The target is a DUF7770 domain-containing protein from Pleosporales, possibly a single domain of it.

Target sequence: MGPLIPGGILSLNHWSIFLLVPGGSVQLNMKNSPDPHSNRGVFEIRDRAYDKPHSAVRMFDLPAKPGVTVDSVEREIRDRKWDQYDMNESGAGCRWWIRTVMRGLAEKNYVEKDKVRALLKALRYNYPKKGKPILLEMKKGVFCSAKT

Starting minibinder sequence: PDPDDPDASRDRLRRAELAPDNPPGFAIVLNFGNGDSGQTKKILYAQYRAYKDGKISLEEFMEFLREFFEALADQ

The two are predicted to dock like this:
């Protein structure tokens, strides 16, 4: 991060992926470790009875390509080791995780590339409770190297 | 599959095709705050370190603290 946070006061922002299906959704969520001394992300998959959380501040809807299933997305994430990710020392890295996963899914034709590009522009900002979005440097975590 | 069995319900959702057009199949969602104590502590520590290292002012750090605790209260 640069020497100052430009544009004002940040709010806590957390991004997650919802896979929308008939009857509900499946949330894909890369969370910080509950251990404050660990930067290891915790990848969580949760079945939800709802399409849209009421607490959503912003949502970006991206059409899936025909034939994409929750299993196929989960398998791609596991195969690419996107579930194995460390946040940086400041606990940041959620936006980089979303960027990496959604770009990779677009490359594999799971989702429209132009819709992902629009998402990536939005990810450049912090969305405070008060005021306009604030351009915020994208902090990167580290995807763990595959063993073998 | 037994709809009351959590494992059977998970299997049914996991085999489901994403809704490609109506509604869209992916939703990328932003929320304020989180319920995970580890994520909360890491974010707090990161802002404190930024203040201590001179990357943000005291006024900026105090405003962050106000927003931070308001977000927790909203959880």
């Amino acid at each position: 991060m640069g020497p100052l946070i430009p544009g004002g006061i940040l709010s806590l922002n957390h991004w997650s992926i919802f896979l929308l299906v008939p009857g509900g959704s499946v949330q894909l969520n890369m969370k910080n470790s509950p251990d404050p001394h660990s930067n290891r992300g915790v990848f969580e998959i949760r079945d939800r009875a709802y399409d849209k959380p009421h607490s959503a501040v912003r949502m970006f809807d991206l059409p899936a390509k025909p034939g994409v299933t929750v299993d196929s997305v989960e398998r791609e994430i596991r195969d690419r080791k996107w579930d194995q990710y460390d946040m940086n020392e400041s606990g940041a890295g959620c936006r980089w995780w979303i960027r990496t996963v959604m770009r990779g899914l677009a490359e594999k034709n799971y989702v429209e590339k132009d819709k992902v590009r629009a998402l990536l522009k939005a990810l450049r900002y912090n969305y405070p409770k008060k005021g306009k979005p604030i351009l915020l440097e994208m902090k990167k975590g580290v995807f763990c190297s595959a063993k073998t | 599959p037994d709809p009351d069995d959590p494992d059977a319900s998970r299997d049914r959702l996991r085999r489901a095709e994403l809704a490609p057009d109506n509604p869209p199949g992916f939703a990328i969602v932003l929320n304020f705050g989180n319920g995970d104590s580890g994520q909360t502590k890491k974010i707090l520590y990161a802002q404190y370190r930024a203040y201590k290292d001179g990357k943000i002012s005291l006024e900026e750090f105090m405003e962050f603290l106000r927003e931070f605790f308001e977000a927790l209260a909203d959880q």

All structures and binding effects described here are predicted by computation, not measured in the laboratory.

The first mutant, K41F, is computed to be neutral. It replaces a charged side chain in the binder's second helix with an aromatic one. Neither the starting design nor the mutant docks in a reliable position, so no contacts can be assigned, and the starting design remains the parent sequence.

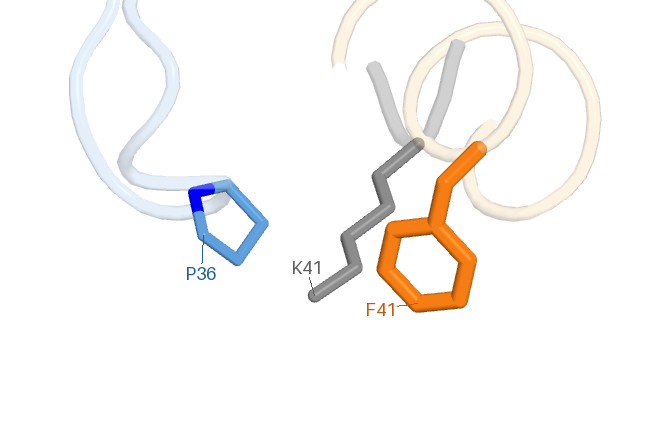
K41F beside target Pro36, with the old side chain in gray, the new one in orange and target residues in blue. The close-ups each come from a single predicted structure, whose polar contacts are dashed; some don't hold up in repeat predictions, and the text doesn't count them.

L30K, in the binder's strand, underperforms the parent sequence in silico and is dropped. The binding mode is again uncertain, leaving no contacts to explain the result. One possibility is that this position faces a nonpolar surface, where burying a lysine charge would be costly.

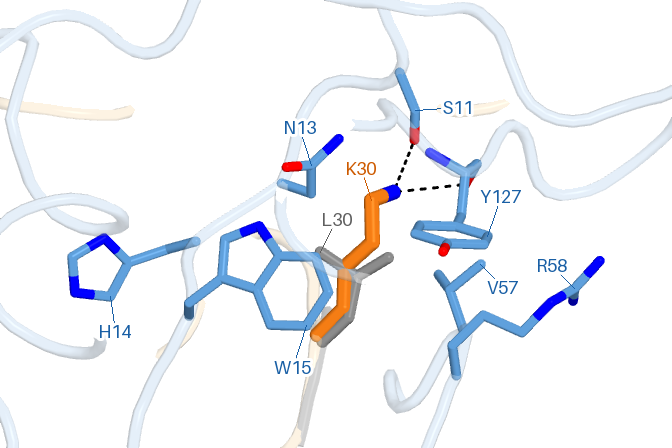
L30K with target residues including Trp15, Val57 and Tyr127.

At the same position, L30V makes little computed difference and is not adopted. This mutant does have a well-defined complex, in which Val30 rests against target Asn13, Trp15, Val57, Arg58, Phe60 and Tyr127 and forms backbone hydrogen bonds with Val57 and Arg58. The largely nonpolar surroundings may explain why valine is tolerated better than lysine.

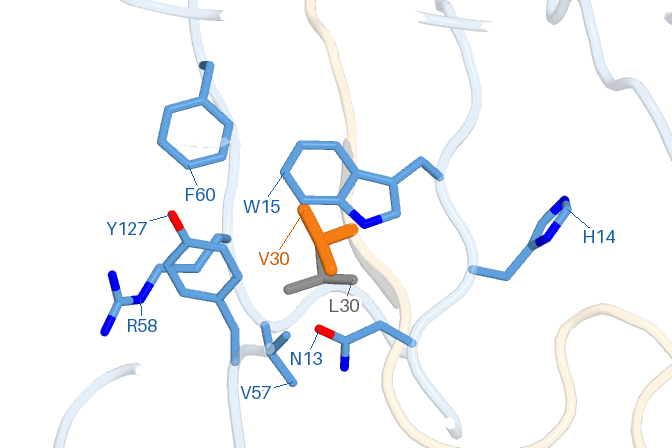
L30V with target residues including Trp15, Val57, Arg58 and Phe60.

P23S is computed to be favorable and gives a new parent sequence. Ser23 lies in the loop before the binder's strand and has no persistent contact with the target, so direct interactions do not explain the gain. Removing the proline ring frees the backbone, which may help the strand settle against the target.

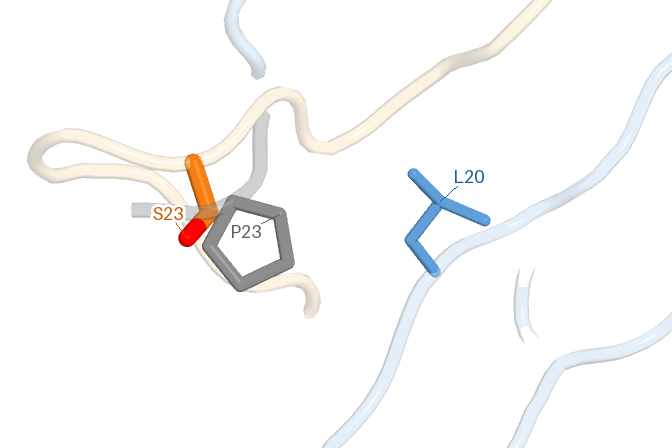
P23S near target Leu20.

The Q39R mutant outperforms its parent in silico and is carried forward. Gln39, in the second helix, touches target Asn32. Arginine keeps that contact, extends to target Gly91 and Ala92, and hydrogen bonds to the backbone of Ser90. Its length and hydrogen-bond donors appear to suit this target loop, even though binder Pro24 loses contact with target Leu20.

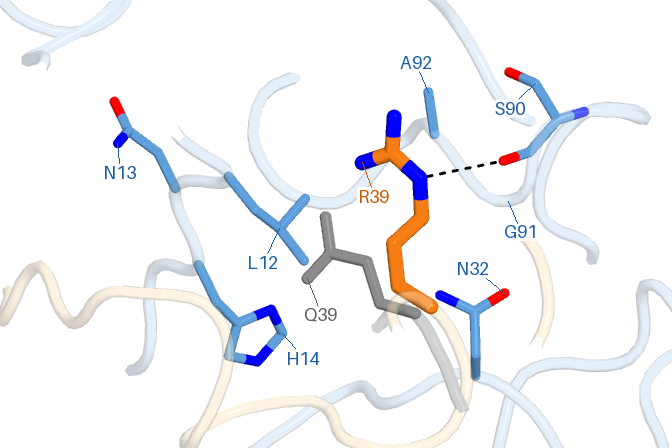
Q39R with target residues including Asn32, Ser90, Gly91 and Ala92.

Shortening an acidic side chain in the third helix, E70D, leaves predicted binding essentially unchanged. Neither residue engages the target consistently. Contacts appear elsewhere, from binder Pro24 to target Leu20 and from binder Ala71 to target Gly2, but bring no net benefit, and the parent sequence stays.

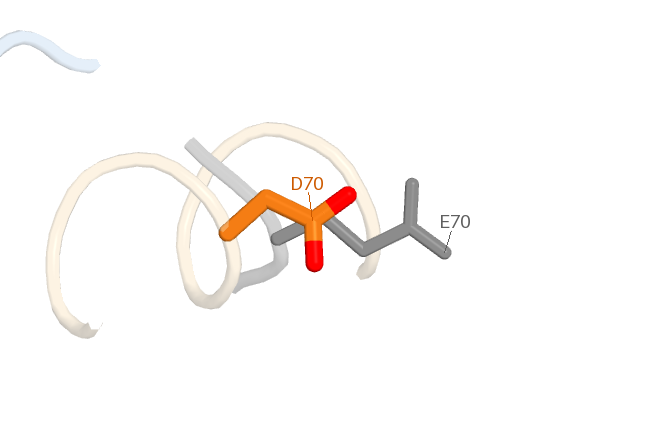
E70D, with the old binder laid onto the new pose and no target residue close enough to draw.

Together, A16S, P24E, A27I and L72V are computed to be strongly unfavorable and are discarded. The mutant can no longer be placed reliably on the target. In the parent sequence, loop residue Ala16 touches target Val21 and pairs with the Val70 backbone, while Pro24 meets target Asp61. Strand residue Ala27 pairs with target Phe18 and touches Leu20, and helical Leu72 has no lasting contact. A glutamate beside target Asp61 could be repelled, but no single mutation can be blamed.

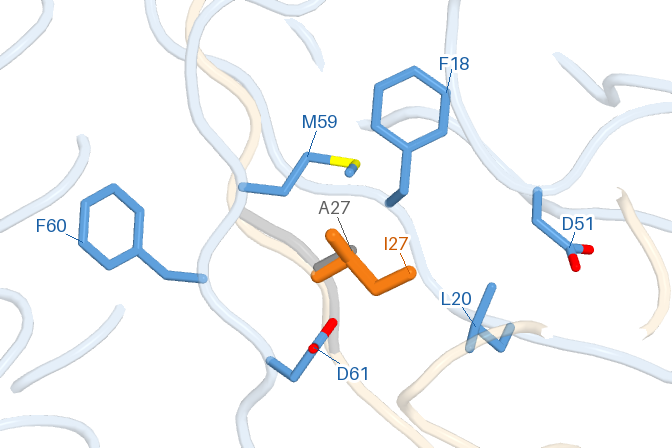
A27I with target residues including Phe18, Leu20 and Asp61.

A27R alone performs about as well as the parent sequence in silico and is not kept. Arginine preserves the alanine's contacts with target Phe18 and Leu20, reaches Met59, hydrogen bonds to the Asp51 backbone and forms a salt bridge with Asp61. Binder Phe32 and Phe68 also gain contact with target Leu12, while binder Val29 loses target Met59. The new polar interactions may only repay the cost of desolvating and ordering a long, charged side chain.

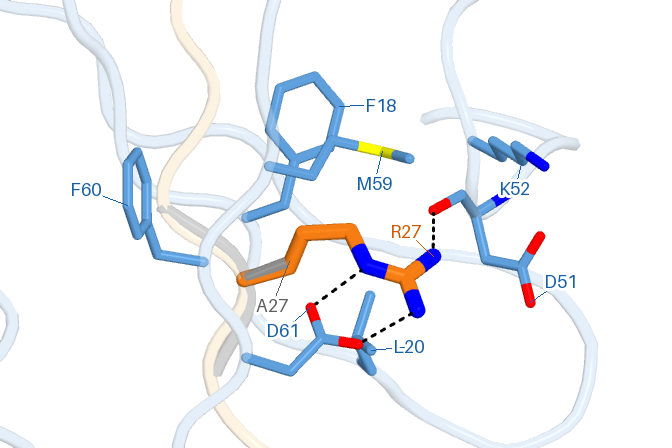
A27R with target residues including Phe18, Leu20, Asp51, Met59 and Asp61.

The mutant combining G25Y, A27L, I28A and T40V underperforms in silico, has no dependable docked structure and is set aside. In the parent's strand, Gly25 forms backbone hydrogen bonds with target Leu20 and Leu62, Ala27 with Phe18, and Ile28 with Phe60. The Ile28 side chain also sits among target Trp15, Ile17, Leu62, Met102 and Leu119, whereas helical Thr40 only grazes target Leu12. Tyrosine may crowd the strand pairing and alanine may leave the hydrophobic pocket underfilled, although these effects are not separated.

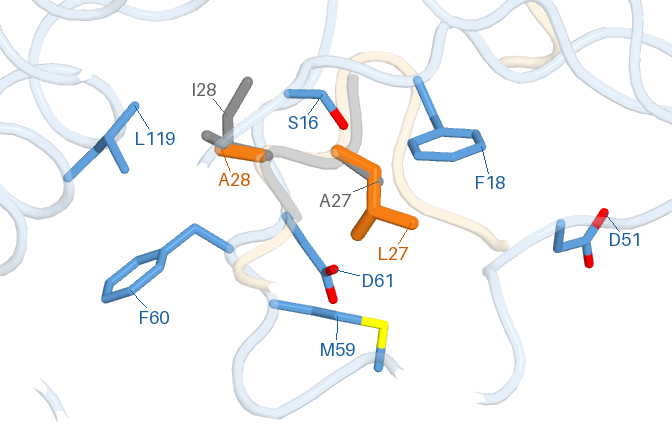
I28A and A27L with target residues including Phe18, Phe60 and Leu119.

N31E with A46L is computed to be favorable, and the pair enters the parent sequence. In the strand, Glu31 retains the asparagine's backbone pairing with target His14 and a hydrogen bond to Ser55, gives up the bond to the Ser55 backbone, and adds contact with Pro53. In the second helix, Leu46 reaches target Ser90, where alanine had no steady partner, and neighboring binder Tyr45 now meets target Pro36. Both longer side chains cover more of the target, so either could contribute.

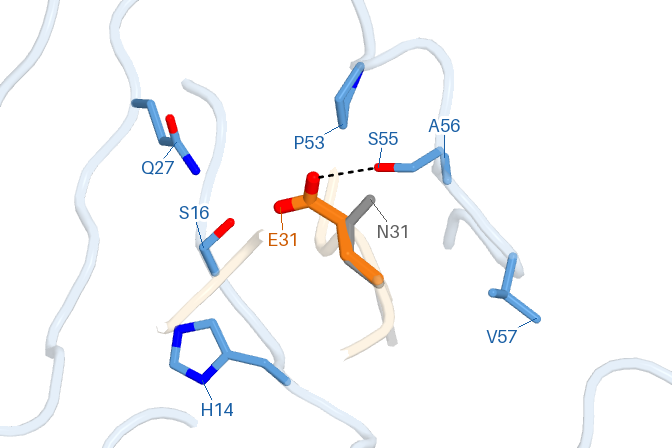
N31E with target residues including His14, Pro53 and Ser55.

Introducing L18Y, E31Q and L46E is computed to be unfavorable, so the parent sequence is retained. Loop residue Leu18 nestles among target Leu19, Ala64, Val68, Thr69 and Val70 and pairs with the Val68 backbone, but tyrosine touches only Pro63. Nearby, binder Arg14 loses its bonds to target Asp47 and Asp71, and Ala16 its bond to target Val70. Gln31 reproduces the glutamate's contacts, while Glu46 merely brushes target Glu89 and Ser90. Displacement of the loop by tyrosine is a plausible cause, though like charges near target Glu89 could also matter.

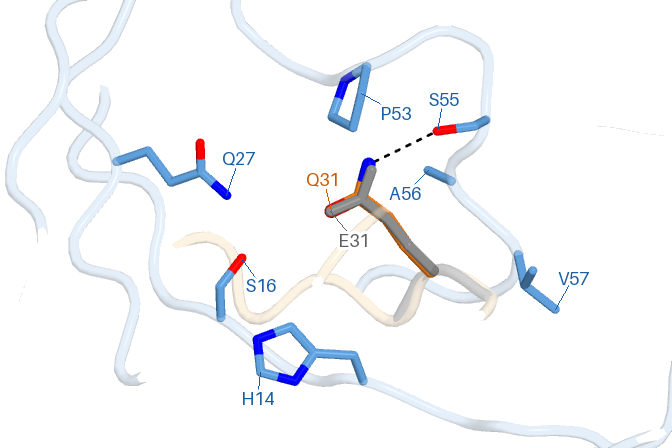
E31Q with target residues including His14, Pro53 and Ser55.

The combination of L30M, E31S and D36I also underperforms in silico and is not adopted. Met30 keeps most of the leucine's contacts, losing target His14. Ser31 maintains its backbone pairing but loses target Pro53 and the hydrogen bond to Ser55. Loop residue Asp36 touches target His14 and Lys31 and hydrogen bonds to Asn32, all of which isoleucine forfeits, and binder Lys42 loses its bond to the target Ser38 backbone. The combined loss of polar interactions may account for the decline.

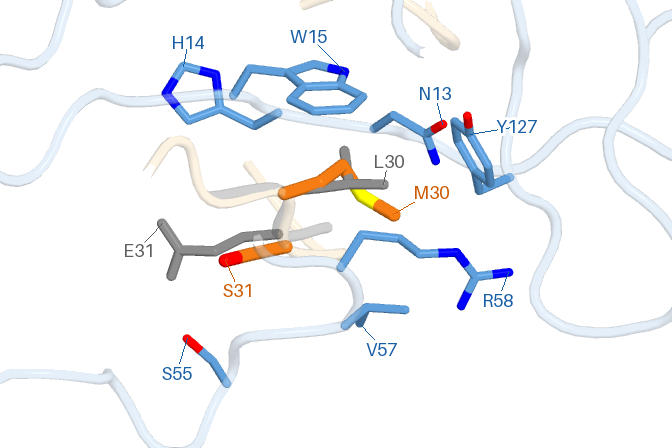
L30M and E31S with target residues including His14, Trp15, Ser55 and Val57.

A mutant carrying R14I, A16L, L30A and F32Q outperforms the parent sequence in silico and replaces it. In the first helix, Ile14 gives up the arginine's salt bridges to target Asp47 and Glu74 and lies against Val70 and Asp71, while binder Arg10 takes over Glu74. Leu16 keeps the alanine's contacts. Ala30 touches less than leucine, only target Asn13 and Trp15, but preserves backbone pairing with Val57 and Arg58. Gln32 trades the phenylalanine's contacts with target Val57, Pro128 and Lys129 for a backbone hydrogen bond to Ser55, and binder Ile28 now reaches target Ile98. Smaller side chains may let the strand seat more closely, but the credit belongs to the set.

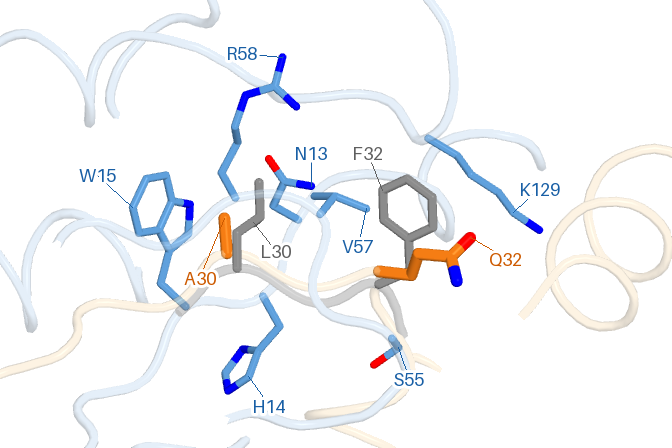
L30A and F32Q with target residues including Asn13, Trp15, Ser55, Val57 and Lys129.

P24L is computed to be unfavorable and is rejected. Proline contacts both target Leu20 and Asp61, whereas leucine keeps only Leu20. Adjacent binder Gly25 loses its backbone hydrogen bond to target Leu62, and binder Glu17 and Leu18 lose target Gly67 and Val70, respectively. Proline's rigidity probably helps shape the entry into the strand.

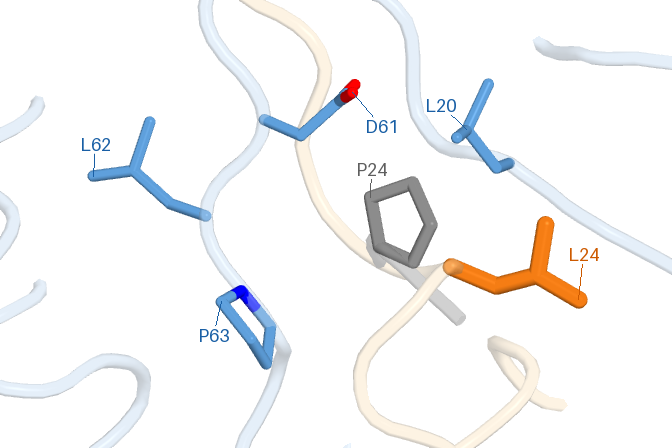
P24L with target Leu20, Asp61, Leu62 and Pro63.

Paired with K55R, E60G underperforms in silico, and neither mutation is kept. Loop residue Lys55 skims target Pro3, and Glu60 in the third helix rests on target Leu4; neither replacement holds a contact. Binder Gln47 also loses target Pro3 and Leu4, and Leu46 loses target Ile5, despite new contacts for binder Arg39 and Lys42. The hold on the target's N-terminal segment appears to loosen, and glycine may also destabilize the helix.

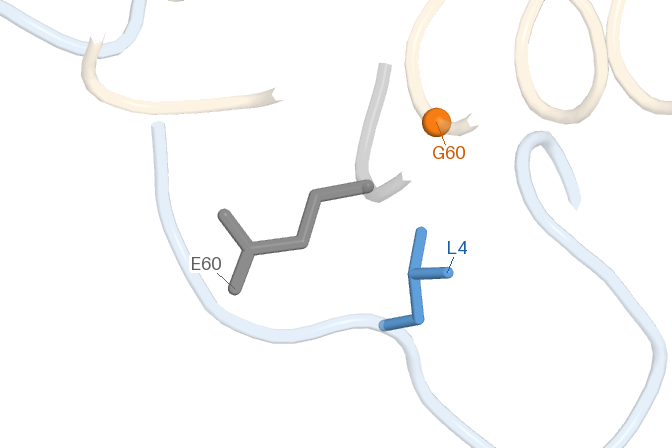
E60G beside target Leu4.

The more conservative E60Q is likewise computed to be unfavorable, leaving the parent sequence in place. Glutamine loses target Leu4 and only glances off Met1. Binder Leu46 again loses target Ile5, and Gln47 its hydrogen bond to the Pro3 backbone. Since glutamine is about the size of glutamate, the charge may help organize this region, although no salt bridge to the target is seen.

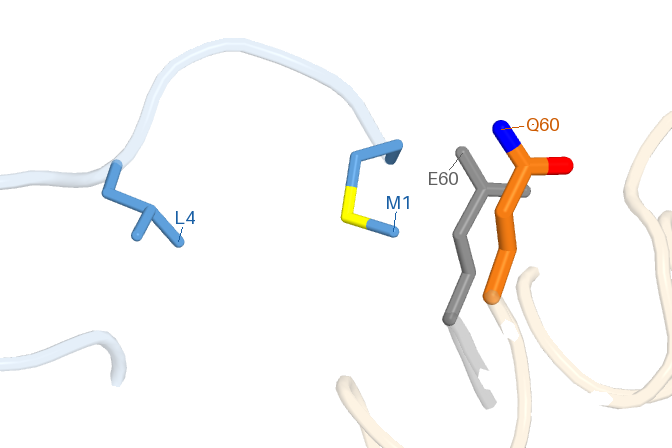
E60Q with target Met1 and Leu4.

P3D, A27R and G33L together outperform the parent sequence in silico and are adopted. Position 3, in the binder's opening loop, has no stable target contact before or after. Arg27 keeps the alanine's contacts, adds target Met59 and forms salt bridges with both Asp51 and Asp61. Just past the strand, Gly33 only skirts target Leu10, Leu12 and His14, whereas leucine lies against them and forms backbone hydrogen bonds with Leu10 and Leu12. Binder Glu31 and Asp36 give up some contact with target His14. Because A27R was neutral in an earlier background, extended pairing at Leu33 is an attractive explanation, but it is not isolated.

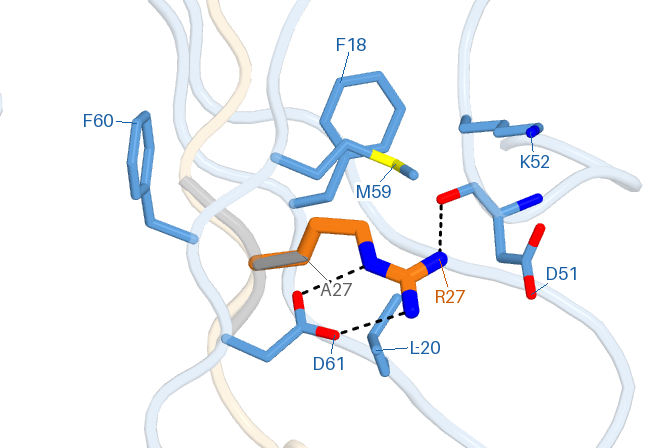
A27R with target residues including Phe18, Asp51, Met59 and Asp61.

This last mutant is the best design overall, computed to be far more favorable than the start and to have a well-defined interface. It carries P3D, R14I, A16L, P23S, A27R, L30A, N31E, F32Q, G33L, Q39R and A46L.

Final sequence: PDDDDPDASRDRLIRLELAPDNSPGFRIVAEQLNGDSGRTKKILYLQYRAYKDGKISLEEFMEFLREFFEALADQ

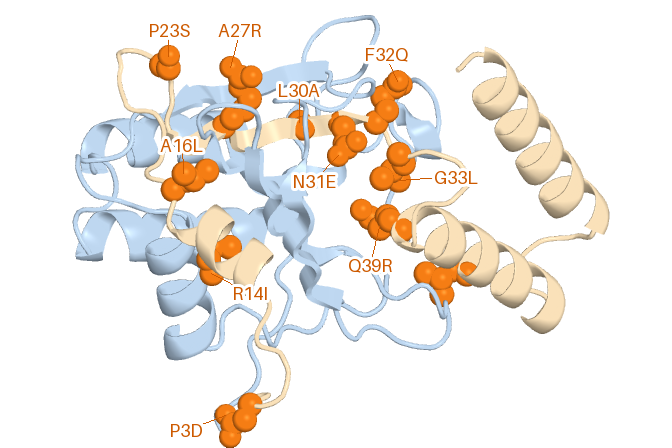
The final complex, with the target in pale blue, the binder in pale orange and side chains that differ from the start as orange spheres.

For this target, the predictions favor a binder strand, here residues 25 to 32, whose backbone pairs with target His14 to Leu20 on one side and Ser55 to Leu62 on the other. Hydrophobic binder residues Phe26 and Ile28 anchor it near target Met102, and position 30 accepts a small nonpolar side chain. Longer charged residues fit at 27, where arginine meets target Asp51 and Asp61, and at 31, where glutamate meets target Ser55. Around the strand, the favored binder has Leu18 near target Val68 and Val70, a flexible Ser23 followed by Pro24 and Gly25, and Leu33 beside target Leu10 and Leu12. Its helices supply Arg10 for target Glu74, Arg39 and Leu46 for the target's Ser90 loop, and nonpolar Ile43, Phe64, Phe68 and Leu72 for the patch at target Ile9 and Leu10.

The predictions argue against lysine at binder position 30 and against replacing Pro24 or Glu60. With less certainty, since these mutations occur only in combinations, they also disfavor tyrosine at 18 or 25, branched aliphatic residues at 27, a truncated side chain at 28, loss of the polar groups of Glu31 and Asp36, and an acidic residue at 46.